Engineer: The binder covers a patch of helices and loops on a VapC family toxin from an unclassified Methylosinus, the toxin of a type II toxin-antitoxin system.

Target sequence: MLSPLLYLDANVFVAAFETSADDAGPAQELLLALSSRNGVAVTSELTLAELIAPIQRPHSLSVGERRRLYSNVLERSLAVDLRPVTRQVLVKTAELRSIIGCKLPDAIHIITATETSCAYFVSNDIRIKRLPAGLRQARTDRAGVDELLRAISQ

Starting 92-residue minibinder: SEEKEEKELKNRIHKLLLVADFYLAKYLQKASKSSDDKEKKHYYKKAVANDKKFVKEINRLLDRIDDHDDDLDNIEKQIESLEEDIEKYKDL

Co-folded model of the target and the binder:
């Protein structure tokens, strides 16, 4: 009946906005599809902080440019459920880290996805080895986006 | 229904905003990769100023929809005009 919920990790937005046009295509297609489907996309307020953070790479966007871009994307353009990082999330994050040993930001994302009952954890991070039961990783390459678009189709 | 039509118009507006964000990011990346093109940098500043105007017009339309403006046909025509305008930037 209801579309599965998709949790969007920060690197999904990097793939859509900060990679070459040839590599960005599938990620952009996913975000365009999500912009027309209310209540399907979820992410964390942590994601905004991660996207704005200074990056020490040649030719990368400035902090001010990232803030303008990603505030627009997350707060206006994409109809995403932008979840706060609450004390409850932080406590569950610490518990998850004791079990699977992941980095703090990753655990916050995973806990936020489970707390909102997401079916998919959309992330290009190849280092994710374990996800809680019921949460399936998908990437934003051609195959991953095709799977996700099929999953949110009715 | 009016509620369904308003939702569809809002969805089109959010798509327009996202497309504008893609173009802004594209031109910011081009500028960041240019080492000393002062003319490109000037044009880049104009593109950012135009993006701000585009978002302002869209926010006005969102306010009208949220206030349940009766003239949804007028709102739709303005959305269509913006959709045509944004398409001109796809090939820049």

How do they meet?

Analyst: Mainly through the binder's first helix, which lies across the target's nonpolar Phe17, Leu31, Leu32 and Leu69, with Arg68 and Arg76 nearby. All structures and binding effects here are computational predictions, not measurements.

Engineer: What does the first trial, V19L+A25L, do?

Analyst: Its predicted effect is strongly negative. Binder Leu19 rests more fully on target Leu32, but Leu25 keeps only Phe17 of alanine's two partners, losing Leu69. Binder Gln29 also loses its hydrogen bond to Phe17's backbone. Leucine may be too bulky at 25.

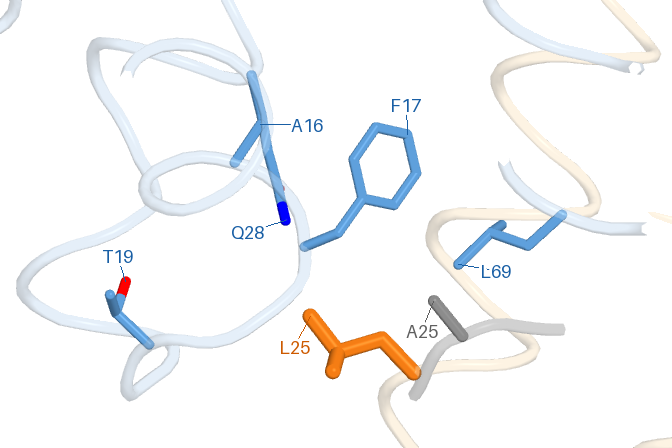
A25L beside target Phe17 and Leu69, with the old side chain gray, the new one orange and target residues blue. Each close-up shows one of several predicted models, with close polar atoms joined by dashes; the text follows the consensus of the predictions, so the two can differ.

Engineer: And L18Q+V19M?

Analyst: The predicted effect is again strongly negative. Binder Leu18 normally sits against target Leu31, Leu32 and Ser77, while Val19 only grazes Leu32. The variant cannot be placed reliably, but a polar amide plausibly suits that greasy spot poorly.

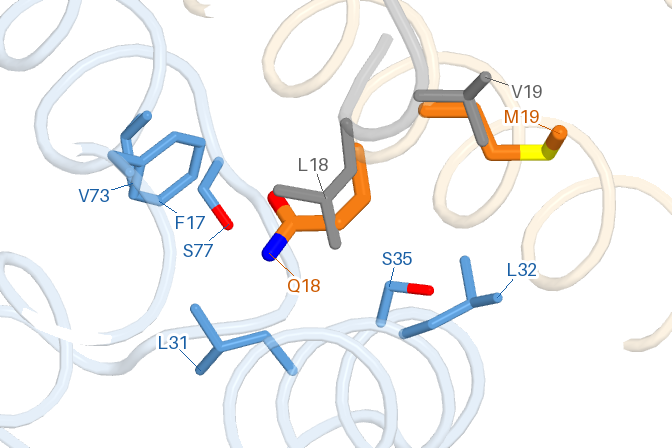
L18Q+V19M near target Leu31, Leu32 and Ser77.

Engineer: What about L18N+N59G?

Analyst: This pair also has a large negative predicted effect. Its binding geometry is uncertain. Binder Asn59 only brushes target Arg76, so losing Leu18's nonpolar packing is a likelier cause, though glycine could also weaken the second helix.

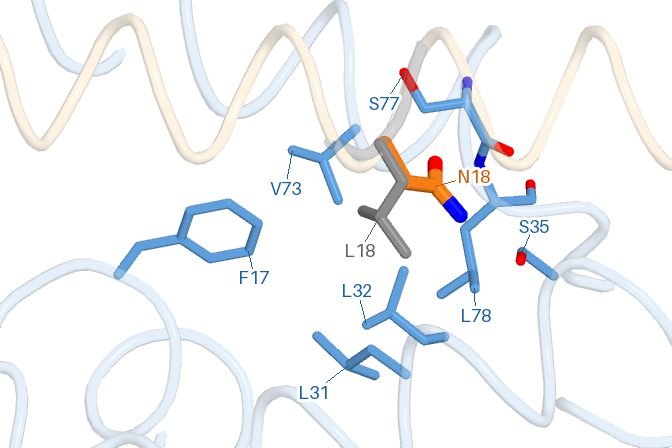
L18N, overlaid on the earlier pose, near target Leu31 and Leu32.

Engineer: How does D21N+K33Q fare?

Analyst: The predicted effect is positive, making it the running best. Binder Asp21 touches target Phe17 and Val73 and hydrogen-bonds to Ser77. Asn21 trades Phe17 for Leu69 and adds a bond to Asn72, while Gln33 gives up lysine's contact with target His59. A neutral amide may be easier to bury here than a charge.

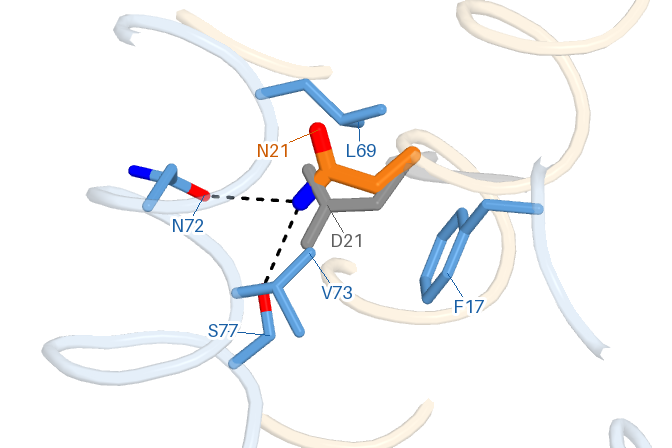
D21N among target Leu69, Asn72, Val73 and Ser77.

Engineer: On that background, H14Y+L18V+D63E?

Analyst: Here the predicted effect is negative. Binder Tyr14 skims the target just as histidine does, the shorter Val18 no longer reaches target Leu31, and Glu63 loses aspartate's salt bridge to Arg76. The binder shifts and Asn21's hydrogen bonds disappear, so several causes are possible.

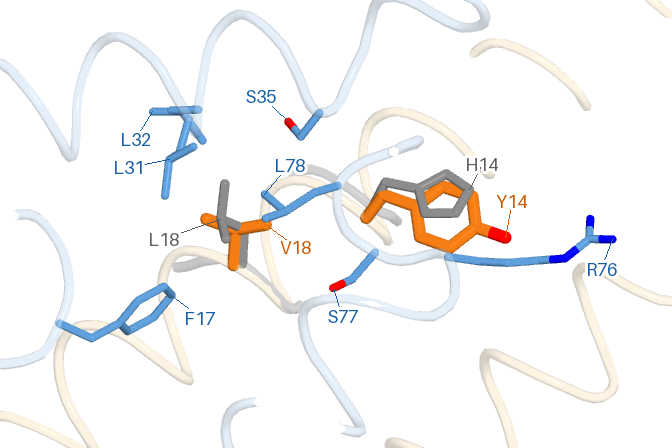
L18V and H14Y near target Leu31, Ser35 and Arg76.

Engineer: What happens with K15Q+F22A?

Analyst: The predicted effect is sharply negative. Binder Phe22 spans target Phe17, Gln28, Leu31 and Leu32, whereas alanine reaches only Phe17. Gln15 swaps packing on Leu32 for a bond to its backbone, apparently too little to replace the ring.

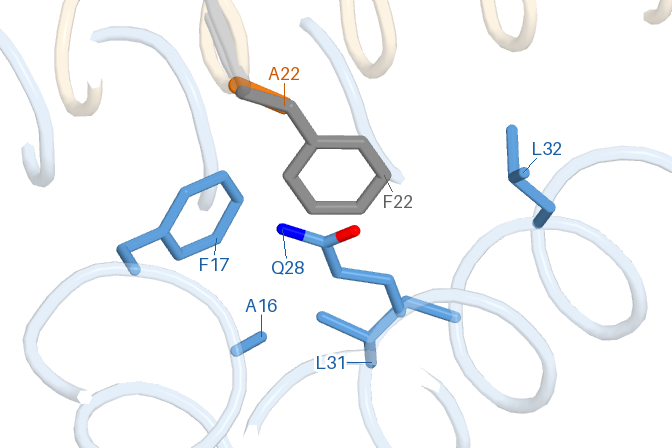
F22A facing target Phe17, Gln28, Leu31 and Leu32.

Engineer: And L17K+A25V?

Analyst: Negative, in the prediction. Binder Leu17 lies against target Asn72, Arg76 and Ser77; lysine keeps only Asn72, bonding to its backbone, and may be unwelcome near the arginine. Binder Val25, like leucine before it, loses target Leu69.

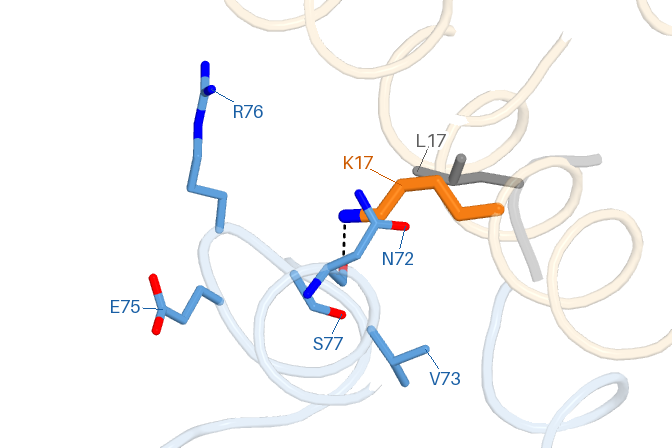
L17K near target Asn72, Arg76 and Ser77.

Engineer: What does K15R+N21Q do?

Analyst: The pair has a negative predicted effect. Binder Arg15 touches target Leu32 as lysine does. Gln21 still meets Asn72 and Val73 and picks up Phe17, but loses Leu69 and both of asparagine's hydrogen bonds. The extra carbon probably misplaces the amide.

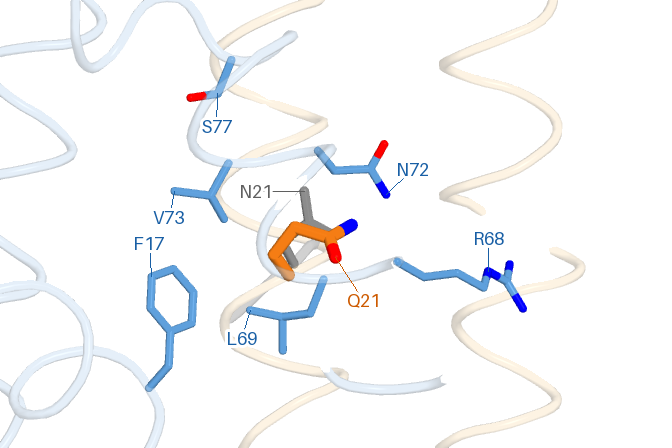
N21Q near target Phe17, Asn72 and Val73.

Engineer: How about L17E+A25K?

Analyst: The predicted effect is heavily negative. No dependable arrangement emerges, so new contacts are unknown. Both binder positions exchange nonpolar side chains for charges, and lysine seems ill suited to alanine's place against target Phe17 and Leu69.

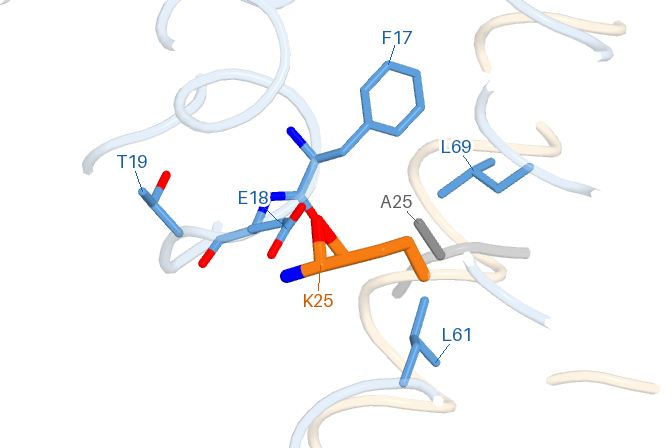
A25K beside target Phe17 and Leu69.

Engineer: And F22S+A25Q?

Analyst: A large negative effect is predicted, again without a trustworthy pose. Both original binder residues touch target Phe17. Removing the ring while adding a longer polar neighbor probably spoils that nonpolar fit.

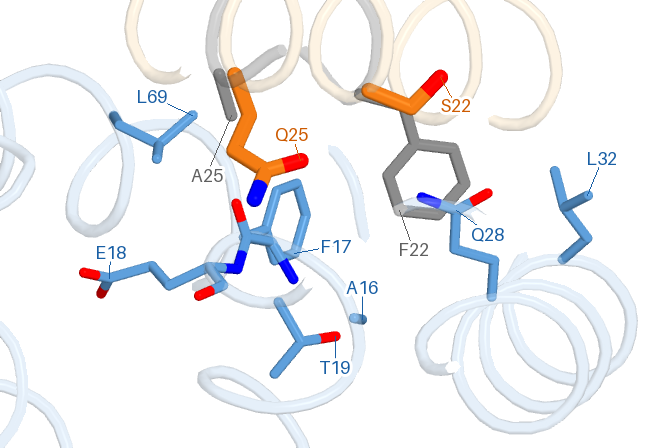
A25Q and F22S, overlaid on the earlier pose, near target Phe17, Leu32 and Leu69.

Engineer: What comes of V19K+Q78N?

Analyst: Its predicted effect is positive, and it becomes the running best. Binder Lys19 packs against target Leu32, presumably through its carbon chain. On the third helix, Gln78 has no stable partner, but Asn78 hydrogen-bonds to target Asn72's backbone. The binder also repositions, so neither mutation alone earns the credit.

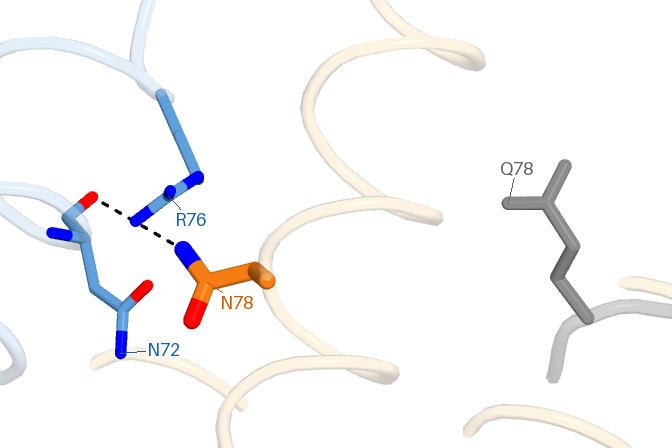
Q78N near target Asn72 and Arg76, with the old binder overlaid on the new pose.

Engineer: From there, F22Q+E84R?

Analyst: The predicted effect is strongly negative. Binder Gln22 retains target Phe17 and Gln28 but loses Leu31 and Leu32, and the pose moves. Arg84 gives up only a faint contact with target Arg68, which points toward the missing ring.

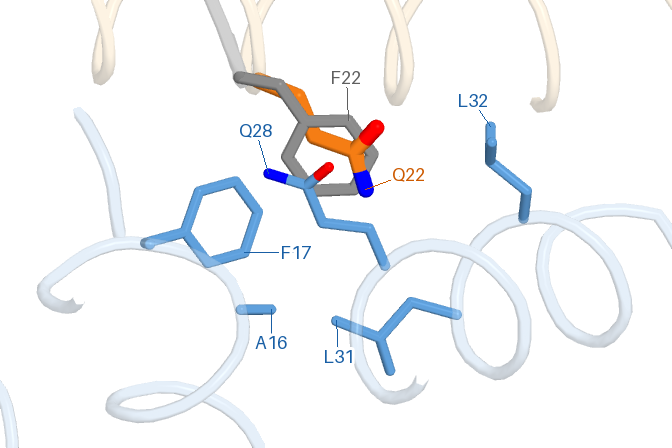
F22Q facing target Phe17, Gln28, Leu31 and Leu32.

Engineer: What about N21V+N74L?

Analyst: Neutral in predicted effect, so the running best stays. In this pose binder Asn21 rests on target Leu69, and valine adds Phe17. Leu74 touches target Arg76 as asparagine does, while binder Asn78 loses its bond to Asn72's backbone. Gains and losses may cancel.

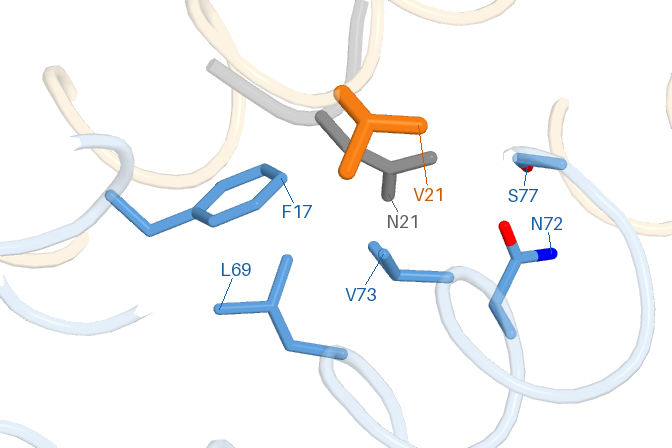
N21V beside target Phe17 and Leu69.

Engineer: And L18W+D71L?

Analyst: That trial has a strongly negative predicted effect. Binder Trp18 keeps target Leu31 and reaches Ser35, Val73 and Val80, but loses Leu32, while binder Phe22 loses Leu31. Leu71 drops aspartate's contact with target Leu78. Tryptophan touches more, yet may disturb its neighbors' fit.

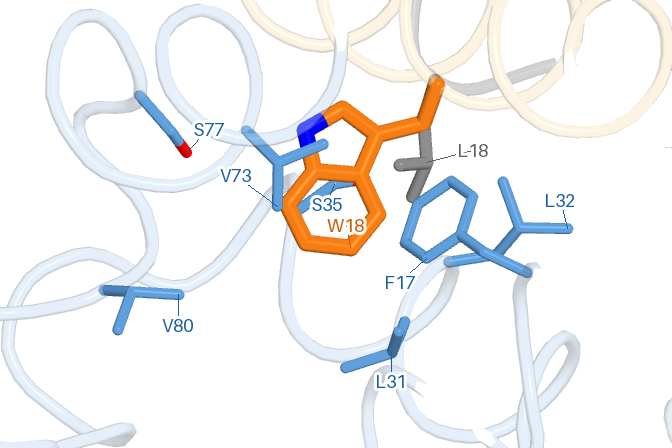
L18W among target Leu31, Ser35, Val73 and Val80.

Engineer: How does H14Q+Q29L+N74K turn out?

Analyst: The predicted effect is positive, and all three carry forward. Binder His14 only grazes target Ser35, whereas Gln14 hydrogen-bonds to Asn38 and the backbones of Ser35, Leu78 and Ala79. Leu29 exchanges glutamine's backbone bond for packing along target Glu18, Thr19, Ser20 and Ser60. Lys74 adds target Leu78 to its Arg76 contact. Any of these could contribute.

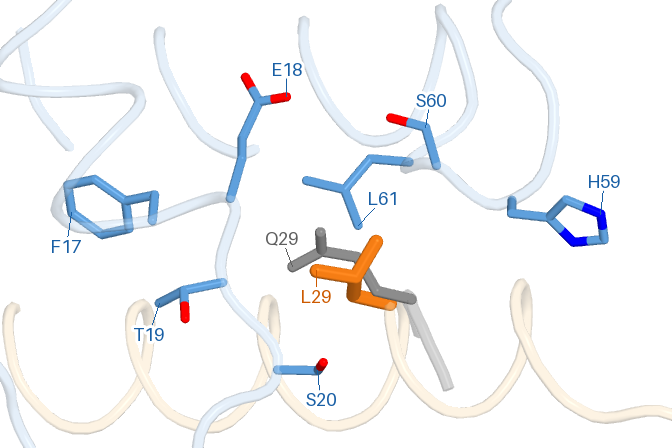
Q29L beside target Glu18, Thr19, Ser20 and Ser60.

Engineer: What does K19P+L29I do to that design?

Analyst: The predicted effect is essentially neutral, and neither is kept. Binder Ile29 retains leucine's partners and adds target Leu61, while Pro19 still touches Leu32. Proline usually strains a helix, and the contacts do not explain its tolerance here.

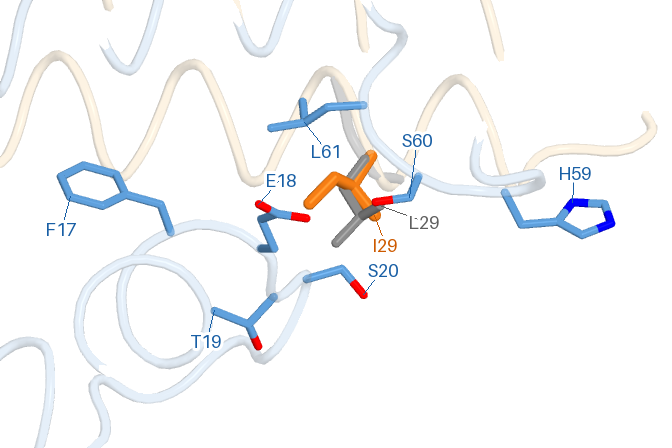
L29I near target Glu18, Ser60 and Leu61.

Engineer: And L29R+K30I+N78L?

Analyst: For these, the predicted effect is negative. Binder Arg29 replaces leucine's packing with bonds to the backbones of target Phe17 and Thr19. Ile30 loses lysine's bond to target Ser20 and salt bridge to Asp22. Leu78 still touches target Asn72 and Arg76, but its side chain cannot hydrogen-bond. The losses cannot be separated.

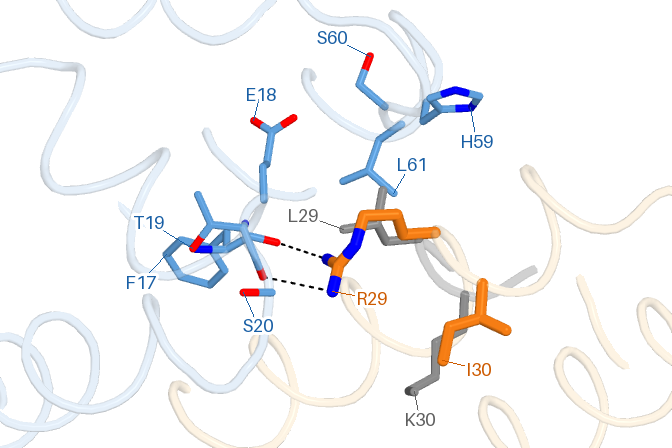
L29R and K30I near target Phe17, Thr19 and Ser20.

Engineer: What about D85F+K88E?

Analyst: A positive effect is predicted, giving a new running best. Binder Asp85 forms a salt bridge with target Arg68. Phe85 packs against that arginine instead, and Glu88, replacing a like-charged lysine, takes over the bridge. Arginine can suit both an aromatic face and an acid, so the two may cooperate.

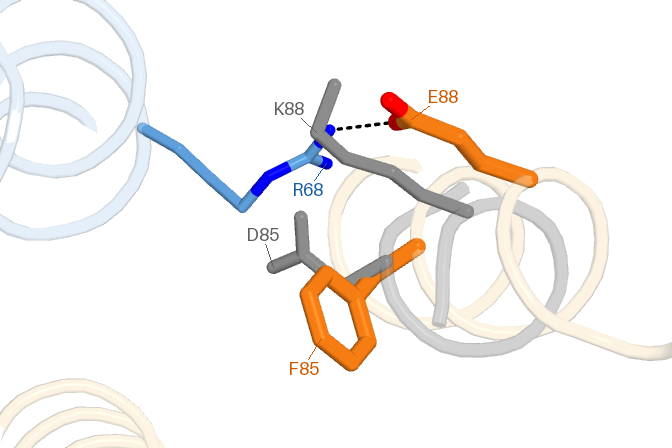
D85F and K88E beside target Arg68.

Engineer: Which design is best overall?

Analyst: That last one, carrying H14Q+V19K+D21N+Q29L+K33Q+N74K+Q78N+D85F+K88E. Its modelled interface is confident, and its predicted binding is far better than the starting design's.

Final sequence: SEEKEEKELKNRIQKLLLKANFYLAKYLLKASQSSDDKEKKHYYKKAVANDKKFVKEINRLLDRIDDHDDDLDKIEKNIESLEEFIEEYKDL

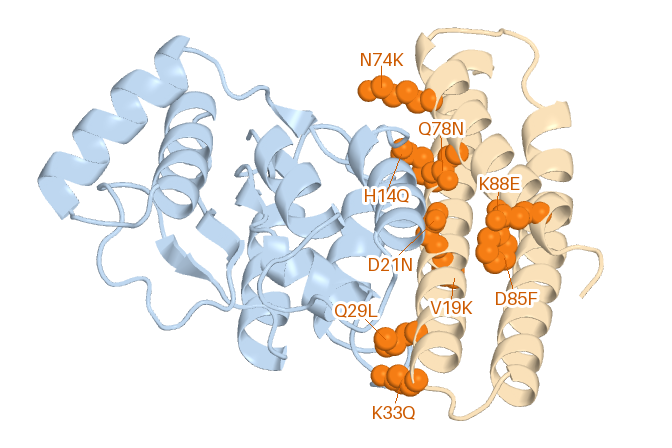
The final complex, with the target pale blue, the binder pale orange and side chains that differ from the start as orange spheres.

Engineer: So what does this target want from a binder?

Analyst: The predictions favor a closely fitted nonpolar center: binder Leu18 and Phe22 against target Leu31 and Leu32, and small Ala25 against Phe17 and Leu69. Every variant altering those positions is predicted to bind less well, though each carries other mutations too.

Around that center, they favor amides at binder positions 14 and 78 that reach the target's backbone, a compact neutral residue at 21, and leucine or isoleucine at 29. Lysines at 19 and 74 supply packing, and an aromatic at 85 with an acid at 88 suits target Arg68. They argue against polar, shortened or oversized replacements at 18, removing the ring at 22, enlarging 25 and putting a charge at 17.